# A helical minibinder on the N-terminal domain of a phage integrase

The surface this binder covers has two neighbouring patches. One displays aromatic rings flanked by arginines, and the other is a helical stretch of small side chains with an arginine of its own. Both belong to the N-terminal SAM-like domain of a phage integrase from Bacillaceae, the target of this 71-residue minibinder.

Target: MARRKNNLNDRELSIVRKSDKSYAETFKEAIDLFLTDCDLRNLRPFTIRYYQNELQAFLNQLEEQGIDTKELKPYNVTEEHIQENVIRYMRIYKGAKIVSINTRLRGLRSFFNFLYKKKHIPKNPMENITLLKDRKHVIPTFSKEQLNTLFN

Starting binder: QLSSSELSAALKKHREEARDFKEWIKSQDLTKEEEEYLMQISKGWVKEFYEENGLSMEEAEREQEELEREQ

Folding the sequences together gives this model.
């Protein structure tokens, strides 16, 4: 018979009994969880700094648009937030380059994938987000029908 | 203000961190443009460190170029 320590302390039992309530309640908590995981996986300081900077920039962008990130729960971030308050905001209002937007999206993807995998959020807002295409060597052309459809 | 030996050790540590970041960048499924963008960010961090310690921009650029050449 293999000897195992099967007793759980009160904290561990509380965690098990709160399975439905394991969600991160603040961005500070969620980011701390993510960066701790990065450190445990032996990601190096500049990589962790990159993630930290991209996540802070995301929160700053929400705040600039009147979304209070101290009240917004990580599990309430939606695909619409990503499309409208990150992608559209950066493209239209900030005039950001596609590479800057995609770098932000990659940082957000890593963060929300982690939260979803670890059950800190019930749905991943990055699940259906695709990176923007940069077609330096191909200039897209639209037919007159396509343009009429877009403007009518 | 750092002593000469503390500054030398800190410079070596920053070069190692930049090298590690470059290796991480190469391990990601990134476009060449994305790789260059992230490399510019790390160059900015090295430059920031040199400026905080009173070193010239030319010294910062030389050290970063040597690191990139060694990789």
């Amino acid at each position: 018979m293999a000897r195992r320590k099967n007793n759980l302390n009160d904290r561990e039992l509380s965690i098990v009994r709160k399975s439905d309530k394991s969600y991160a309640e603040t961005f500070k908590e969620a980011i701390d969880l993510f960066l701790t995981d990065c450190d445990l996986r032996n990601l190096r300081p500049f990589t962790i700094r990159y993630y930290q900077n991209e996540l802070q920039a995301f929160l700053n962008q929400l705040e600039e648009q009147g979304i209070d990130t101290k009240e917004l729960k990580p599990y309430n971030v939606t695909e619409e937030h990503i499309q409208e308050n990150v992608i559209r905001y950066m493209r239209i209002y900030k005039g950001a380059k596609i590479v800057s937007i995609n770098t932000r999206l990659r940082g957000l993807r890593s963060f929300f994938n982690f939260l979803y995998k670890k059950k800190h959020i019930p749905k991943n807002p990055m699940e259906n987000i695709t990176l923007l295409k940069d077609r330096k060597h191909v200039i897209p052309t639209f037919s007159k029908e396509q343009l009429n459809t877009l403007f009518n | 203000q750092l002593s000469s030996s503390e500054l030398s050790a800190a410079l070596k540590k920053h070069r190692e961190e930049a090298r590690d970041f470059k290796e991480w960048i190469k391990s990601q499924d990134l476009t060449k443009e994305e790789e260059e963008y992230l490399m510019q960010i790390s160059k900015g961090w090295v430059k920031e460190f040199y400026e905080e310690n009173g070193l010239s921009m030319e010294e910062a650029e030389r050290e970063q170029e040597e690191l990139e050449r060694e990789q």

Every structure and binding effect here comes from computation, not experiment. Swaps are always in the binder, and each mutant is built from and compared with the current lead, the best design so far.

## Helix 1 and the adjoining loop

We begin with D20E/W24F/E34K/Y37D. Asp20 and Glu34 form salt bridges with target Arg44 and Arg106. Trp24 rests on target Thr47, Tyr50 and Tyr51, and Tyr37 on target Val99, Ser100 and Thr103. The mutant is expected to reduce affinity sharply and has no reliable binding pose. Lysine facing an arginine may repel it, but the other swaps could matter as much.

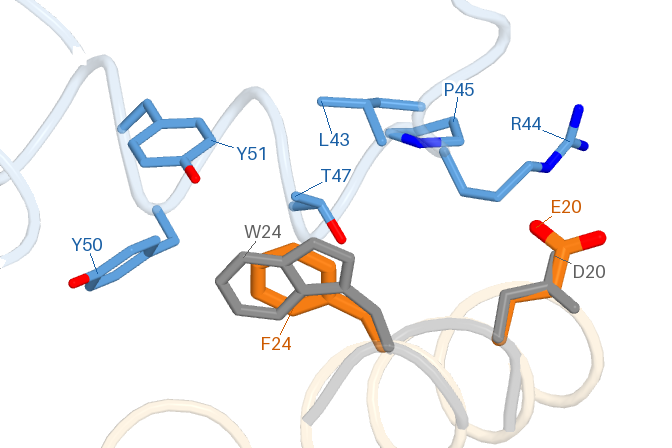
W24F and D20E, overlaid on the lead's pose near target Arg44, Thr47, Tyr50 and Tyr51, with old side chains gray, new ones orange and target residues blue. The close-ups each come from a single predicted structure, whose polar contacts are dashed; a bond that most other predictions lack is treated as absent in the text.

In L30F/Q64M, loop residue Leu30 lies against target Arg106, while Gln64 in helix 3 has no lasting target contact. This pair is expected to enhance affinity and becomes the current lead. Phe30 keeps the Arg106 contact, and binder Glu34 now also reaches target Thr103. A flat ring may suit arginine's flat, charged end, although Met64, still making no steady contact, could contribute.

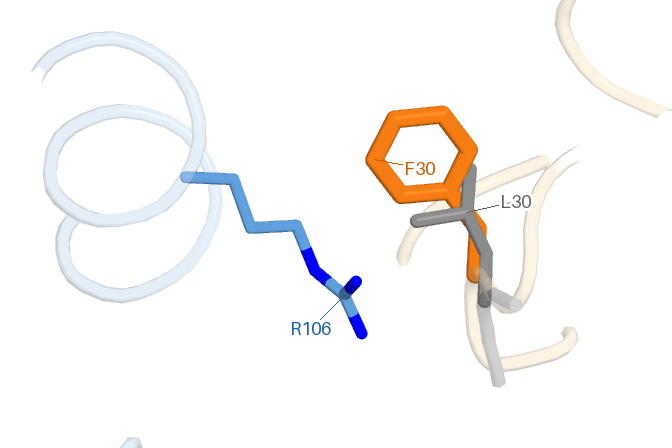
L30F beside target Arg106.

E17F/A18F/F21L/E34T alters Glu34 and three binder residues that touch target Phe46. Of these, Glu17 also meets target Pro45, and Phe21 meets Thr47 and Tyr50. A large loss of affinity is expected, with no dependable placement. New rings may crowd Phe46, and threonine cannot form the Arg106 salt bridge.

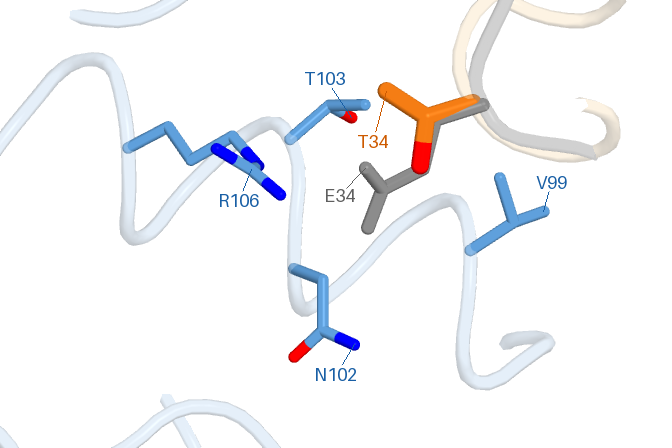
E34T overlaid on the lead's pose near target Val99, Thr103 and Arg106.

H14I/E17M/F30D/E48N replaces His14 and Glu17 at target Phe46, Phe30 at target Arg106, and Glu48, which pairs with target Arg49. It is expected to reduce affinity greatly, and its position is uncertain. An acid near Arg106 sounds attractive, but may not make up for a lost ring and a lost salt bridge.

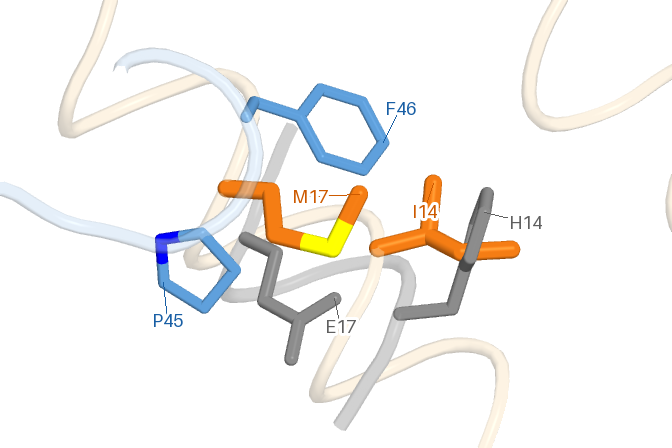
E17M and H14I overlaid on the lead's pose at target Pro45 and Phe46.

With E17N/F21Y/F30Y/E34R, the swaps fall on Glu17 and Phe21 at target Phe46, and on Phe30 and Glu34 at target Arg106. Expected affinity drops steeply, and no clear pose emerges. As with Lys34, like charges may repel.

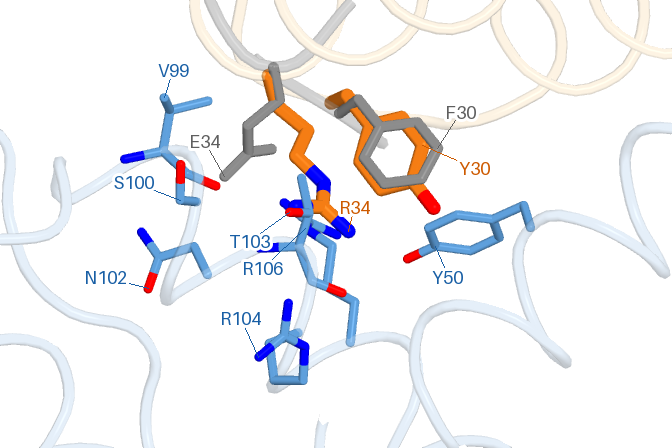
E34R and F30Y overlaid on the lead's pose near target Val99, Thr103 and Arg106.

A18G/D29E changes Ala18, against target Phe46, and Asp29, which holds target Arg106 by a salt bridge and a backbone hydrogen bond. These small swaps are expected to reduce affinity substantially, leaving no trustworthy pose. Glycine can destabilize a helix, and a longer acid may misplace its charge.

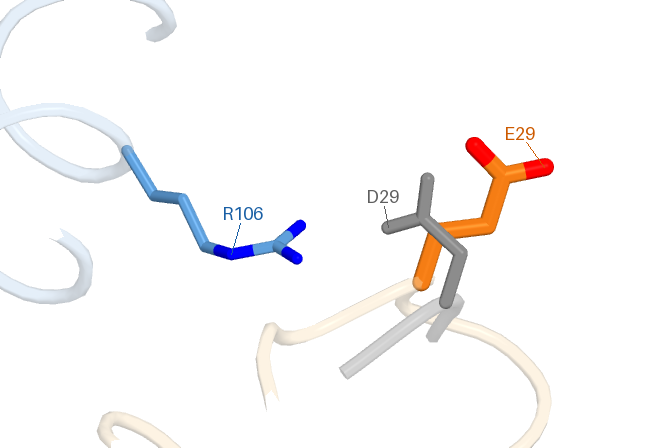
D29E overlaid on the lead's pose beside target Arg106.

D29T/F30L/E34Y/E48D changes three binder residues around target Arg106, plus Glu48 opposite target Arg49. Affinity is expected to fall heavily, and the binder cannot be placed reliably. Removing both acidic partners of Arg106 is a plausible cause.

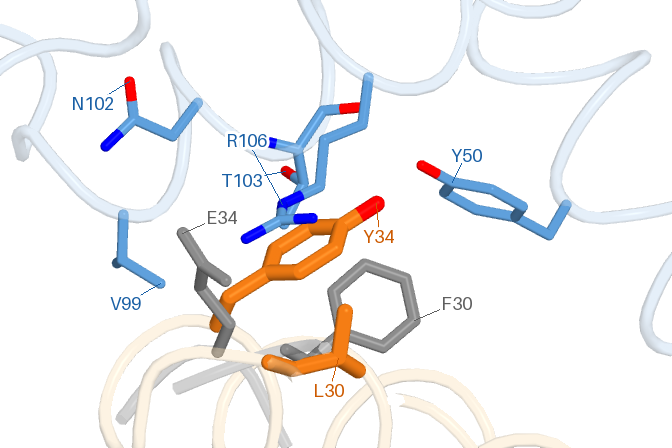
E34Y and F30L overlaid on the lead's pose near target Val99, Thr103 and Arg106.

## The face of helix 2

Consider A18G/E33R/E34L/Y37M. Ala18 touches target Phe46, Glu33 sits near the like-charged target Asp134, and Glu34 and Tyr37 cover target Val99 and Thr103. The mutant is expected to reduce affinity markedly and has no settled pose. Any relief near Asp134 may be outweighed by losing Glu34's charge and Tyr37's ring.

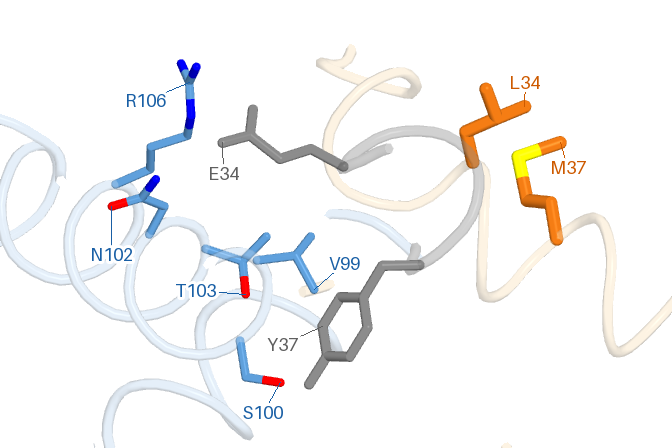
E34L and Y37M overlaid on the lead's pose at target Val99, Ser100, Thr103 and Arg106.

Y37E/E48D replaces the tyrosine that hydrogen-bonds to target Ser100 and shortens the acid paired with target Arg49. It is expected to reduce affinity. Glu37 keeps the Ser100 bond and Val99 contact and gains a salt bridge to target Lys97, but leaves Thr103. Asp48 loses Arg49. The new ion pair apparently does not repay these losses.

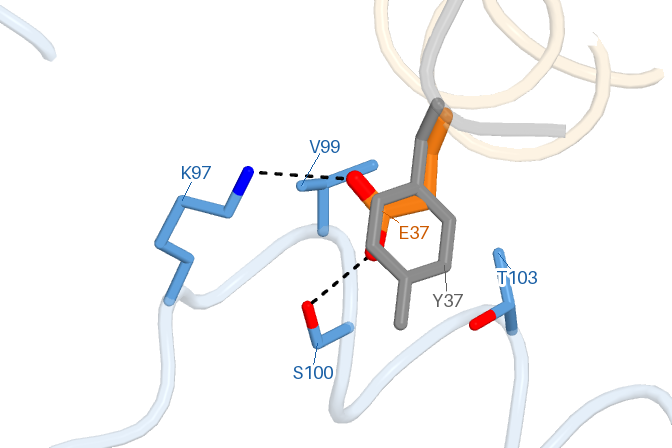
Y37E with target Lys97, Val99, Ser100 and Thr103.

In E17K/Y37F, the original residues touch target Pro45 and Phe46, and target Val99, Ser100 and Thr103, respectively. A major reduction in affinity is expected, without a credible pose. Phenylalanine lacks a hydroxyl to offer Ser100, while Lys17 brings positive charge near target Arg44. Either could be responsible.

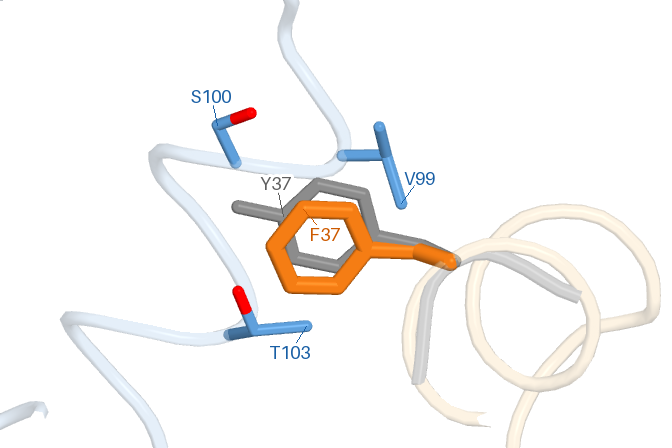
Y37F overlaid on the lead's pose at target Val99, Ser100 and Thr103.

D20E/W24F/W45F/E48A changes the acids paired with target Arg44 and Arg49 and two tryptophans on target Tyr50. Binder Trp45 also touches target Phe46 and Arg49. Expected affinity is far lower and the pose unresolved. Smaller rings may cover this patch poorly, and alanine cannot form a salt bridge.

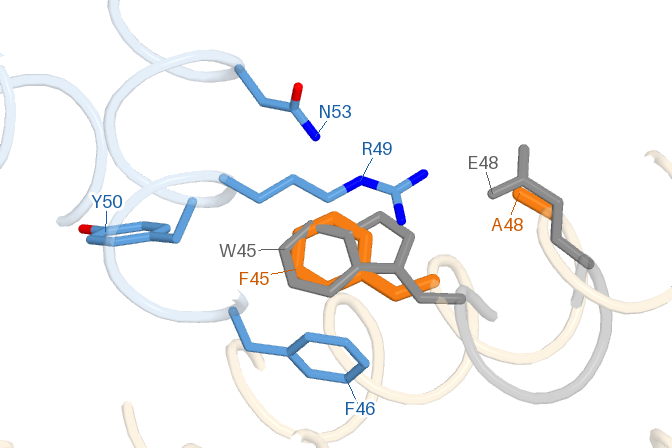
W45F and E48A with target Phe46, Arg49, Tyr50 and Asn53.

E34Q/Y37Q puts amides in place of the acid paired with target Arg106 and the ring over target Val99 and Thr103. This is expected to reduce affinity strongly. Gln34 retains only Val99, while Gln37 touches Val99 and hydrogen-bonds to target Ser100 and Thr103. Hydrogen bonds alone seem a poor substitute for the charge and ring together.

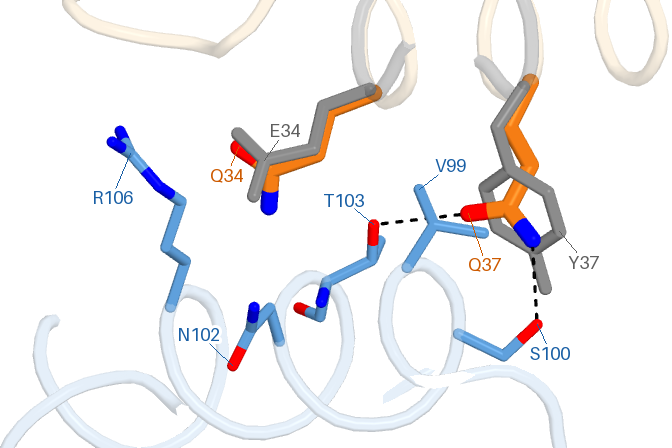
E34Q and Y37Q with target Val99, Ser100, Thr103 and Arg106.

## Where the two patches meet

D29E/F30W/E34L/L38A alters three binder contacts with target Arg106 and also Leu38, which spans target Tyr50 and Thr103. A severe loss of affinity is expected, with no firm placement. Alanine may leave a gap between the patches, while Leu34 removes a charge.

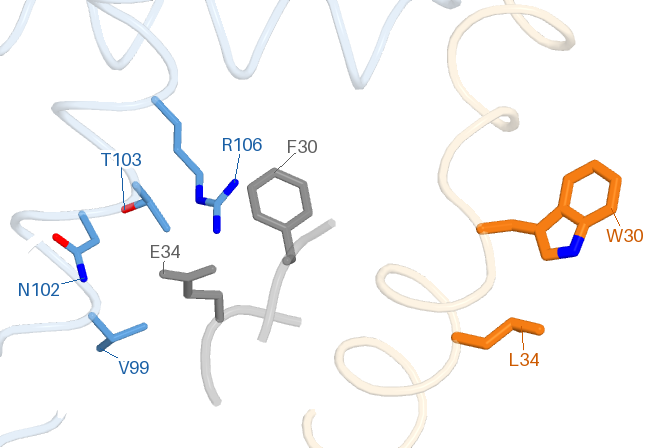
E34L and F30W overlaid on the lead's pose near target Val99, Thr103 and Arg106.

D29L/T31D/E34D/L38Q replaces both acids paired with target Arg106, Thr31, which only grazes it, and the bridging Leu38. It is expected to reduce affinity considerably, and no convincing pose results. Relocated acids may miss the arginine, and glutamine may suit the nonpolar contact less well.

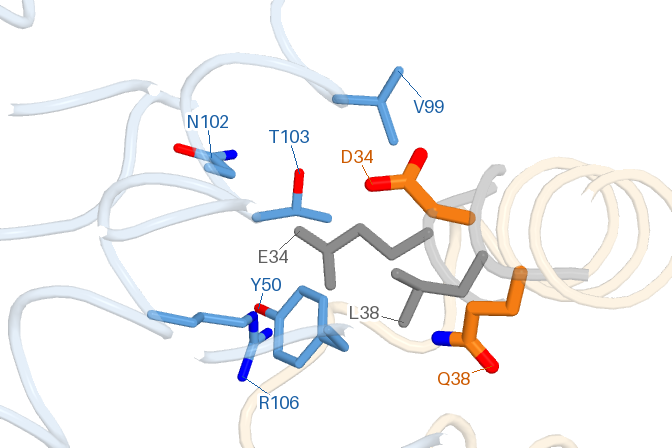
E34D and L38Q overlaid on the lead's pose near target Tyr50, Thr103 and Arg106.

## Around target Phe46 and across the interface

In H14N/S42A/E51K/E68M, His14 rests on target Phe46 and Ser42 brushes it. Glu51 and Glu68 have no persistent target contacts. The mutant is expected to enhance affinity and takes over as the current lead. Asn14 only skims Phe46, but binder Ala42 and Val46 now pack against it, and Lys51 and Met68 make no steady contact. Alanine's nonpolar, helix-favoring character may help, though no mutant tests it alone.

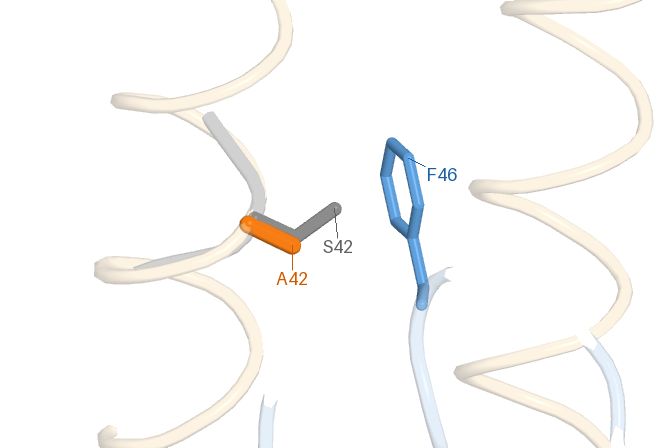
S42A beside target Phe46.

D20N/E33Q/Y37E/L38Q changes Asp20 at target Arg44, Glu33 near target Asp134, and Tyr37 and Leu38, which both touch target Thr103. Affinity is expected to decline sharply, with no reliable pose. Giving up a salt bridge and two hydrophobic side chains probably costs too much.

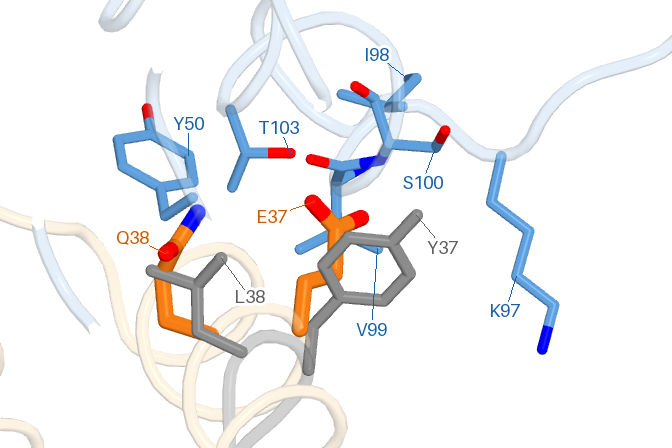
Y37E and L38Q overlaid on the lead's pose near target Tyr50, Val99, Ser100 and Thr103.

E17D/A18L/F30V/E33N involves Glu17, which in this lead also pairs with target Arg44, Ala18 on target Phe46, Phe30 on target Arg106 and Glu33 near target Asp134. It is expected to reduce affinity. Asp17, Leu18 and Val30 keep their packing partners, and Asn33 just reaches target Val99 and Asp134. However, position 17 loses its salt bridge and binder Glu34 loses target Thr103, which suggests that the shorter side chains fit less well.

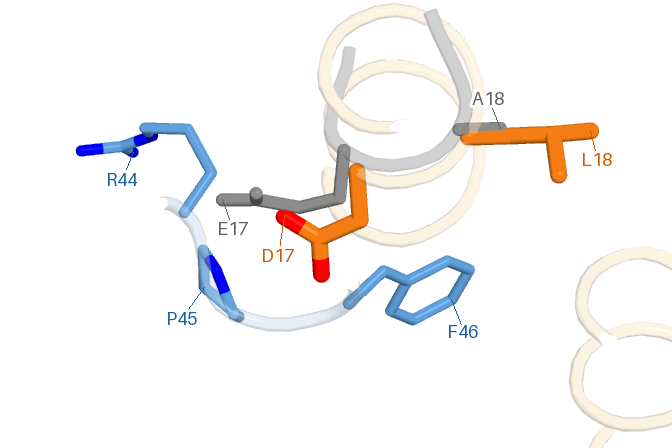
E17D and A18L with target Arg44, Pro45 and Phe46.

## What this surface asks of a binder

The best design overall carries L30F/Q64M and H14N/S42A/E51K/E68M. It has a confidently modelled interface and is expected to enhance affinity greatly over the start.

Final binder: QLSSSELSAALKKNREEARDFKEWIKSQDFTKEEEEYLMQIAKGWVKEFYKENGLSMEEAEREMEELMREQ

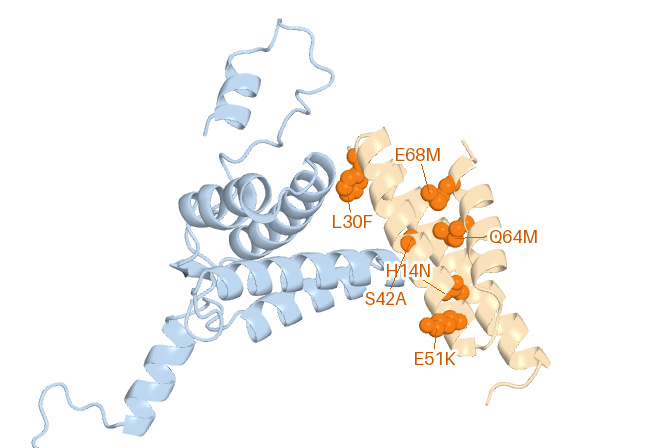
The final complex, with the target pale blue, the binder pale orange and side chains that differ from the start as orange spheres.

Because swaps always came in groups, the preferences at single positions are inferences. The predictions favor covering target Phe46 and Tyr50 with large binder aromatics at 21, 24 and 45, supported by small nonpolar residues at 18, 42 and 46. Leu38 links this patch to target Thr103, and Tyr37 supplies both packing and a hydrogen bond to target Ser100.

They also favor acids of the right length facing the target's arginines: Glu17 and Asp20 for Arg44, and Asp29 and Glu34 for Arg106, with Phe30 alongside. Binder Glu48 is retained, although its bridge to target Arg49 is not among the final contacts.

The models argue against positive charge at binder positions 17 and 34, glycine at 18, and small or polar replacements for the packing residues at 37 and 38. Even conservative swaps deserve caution, since every mutant that alters Glu34 or Tyr37 is expected to reduce affinity.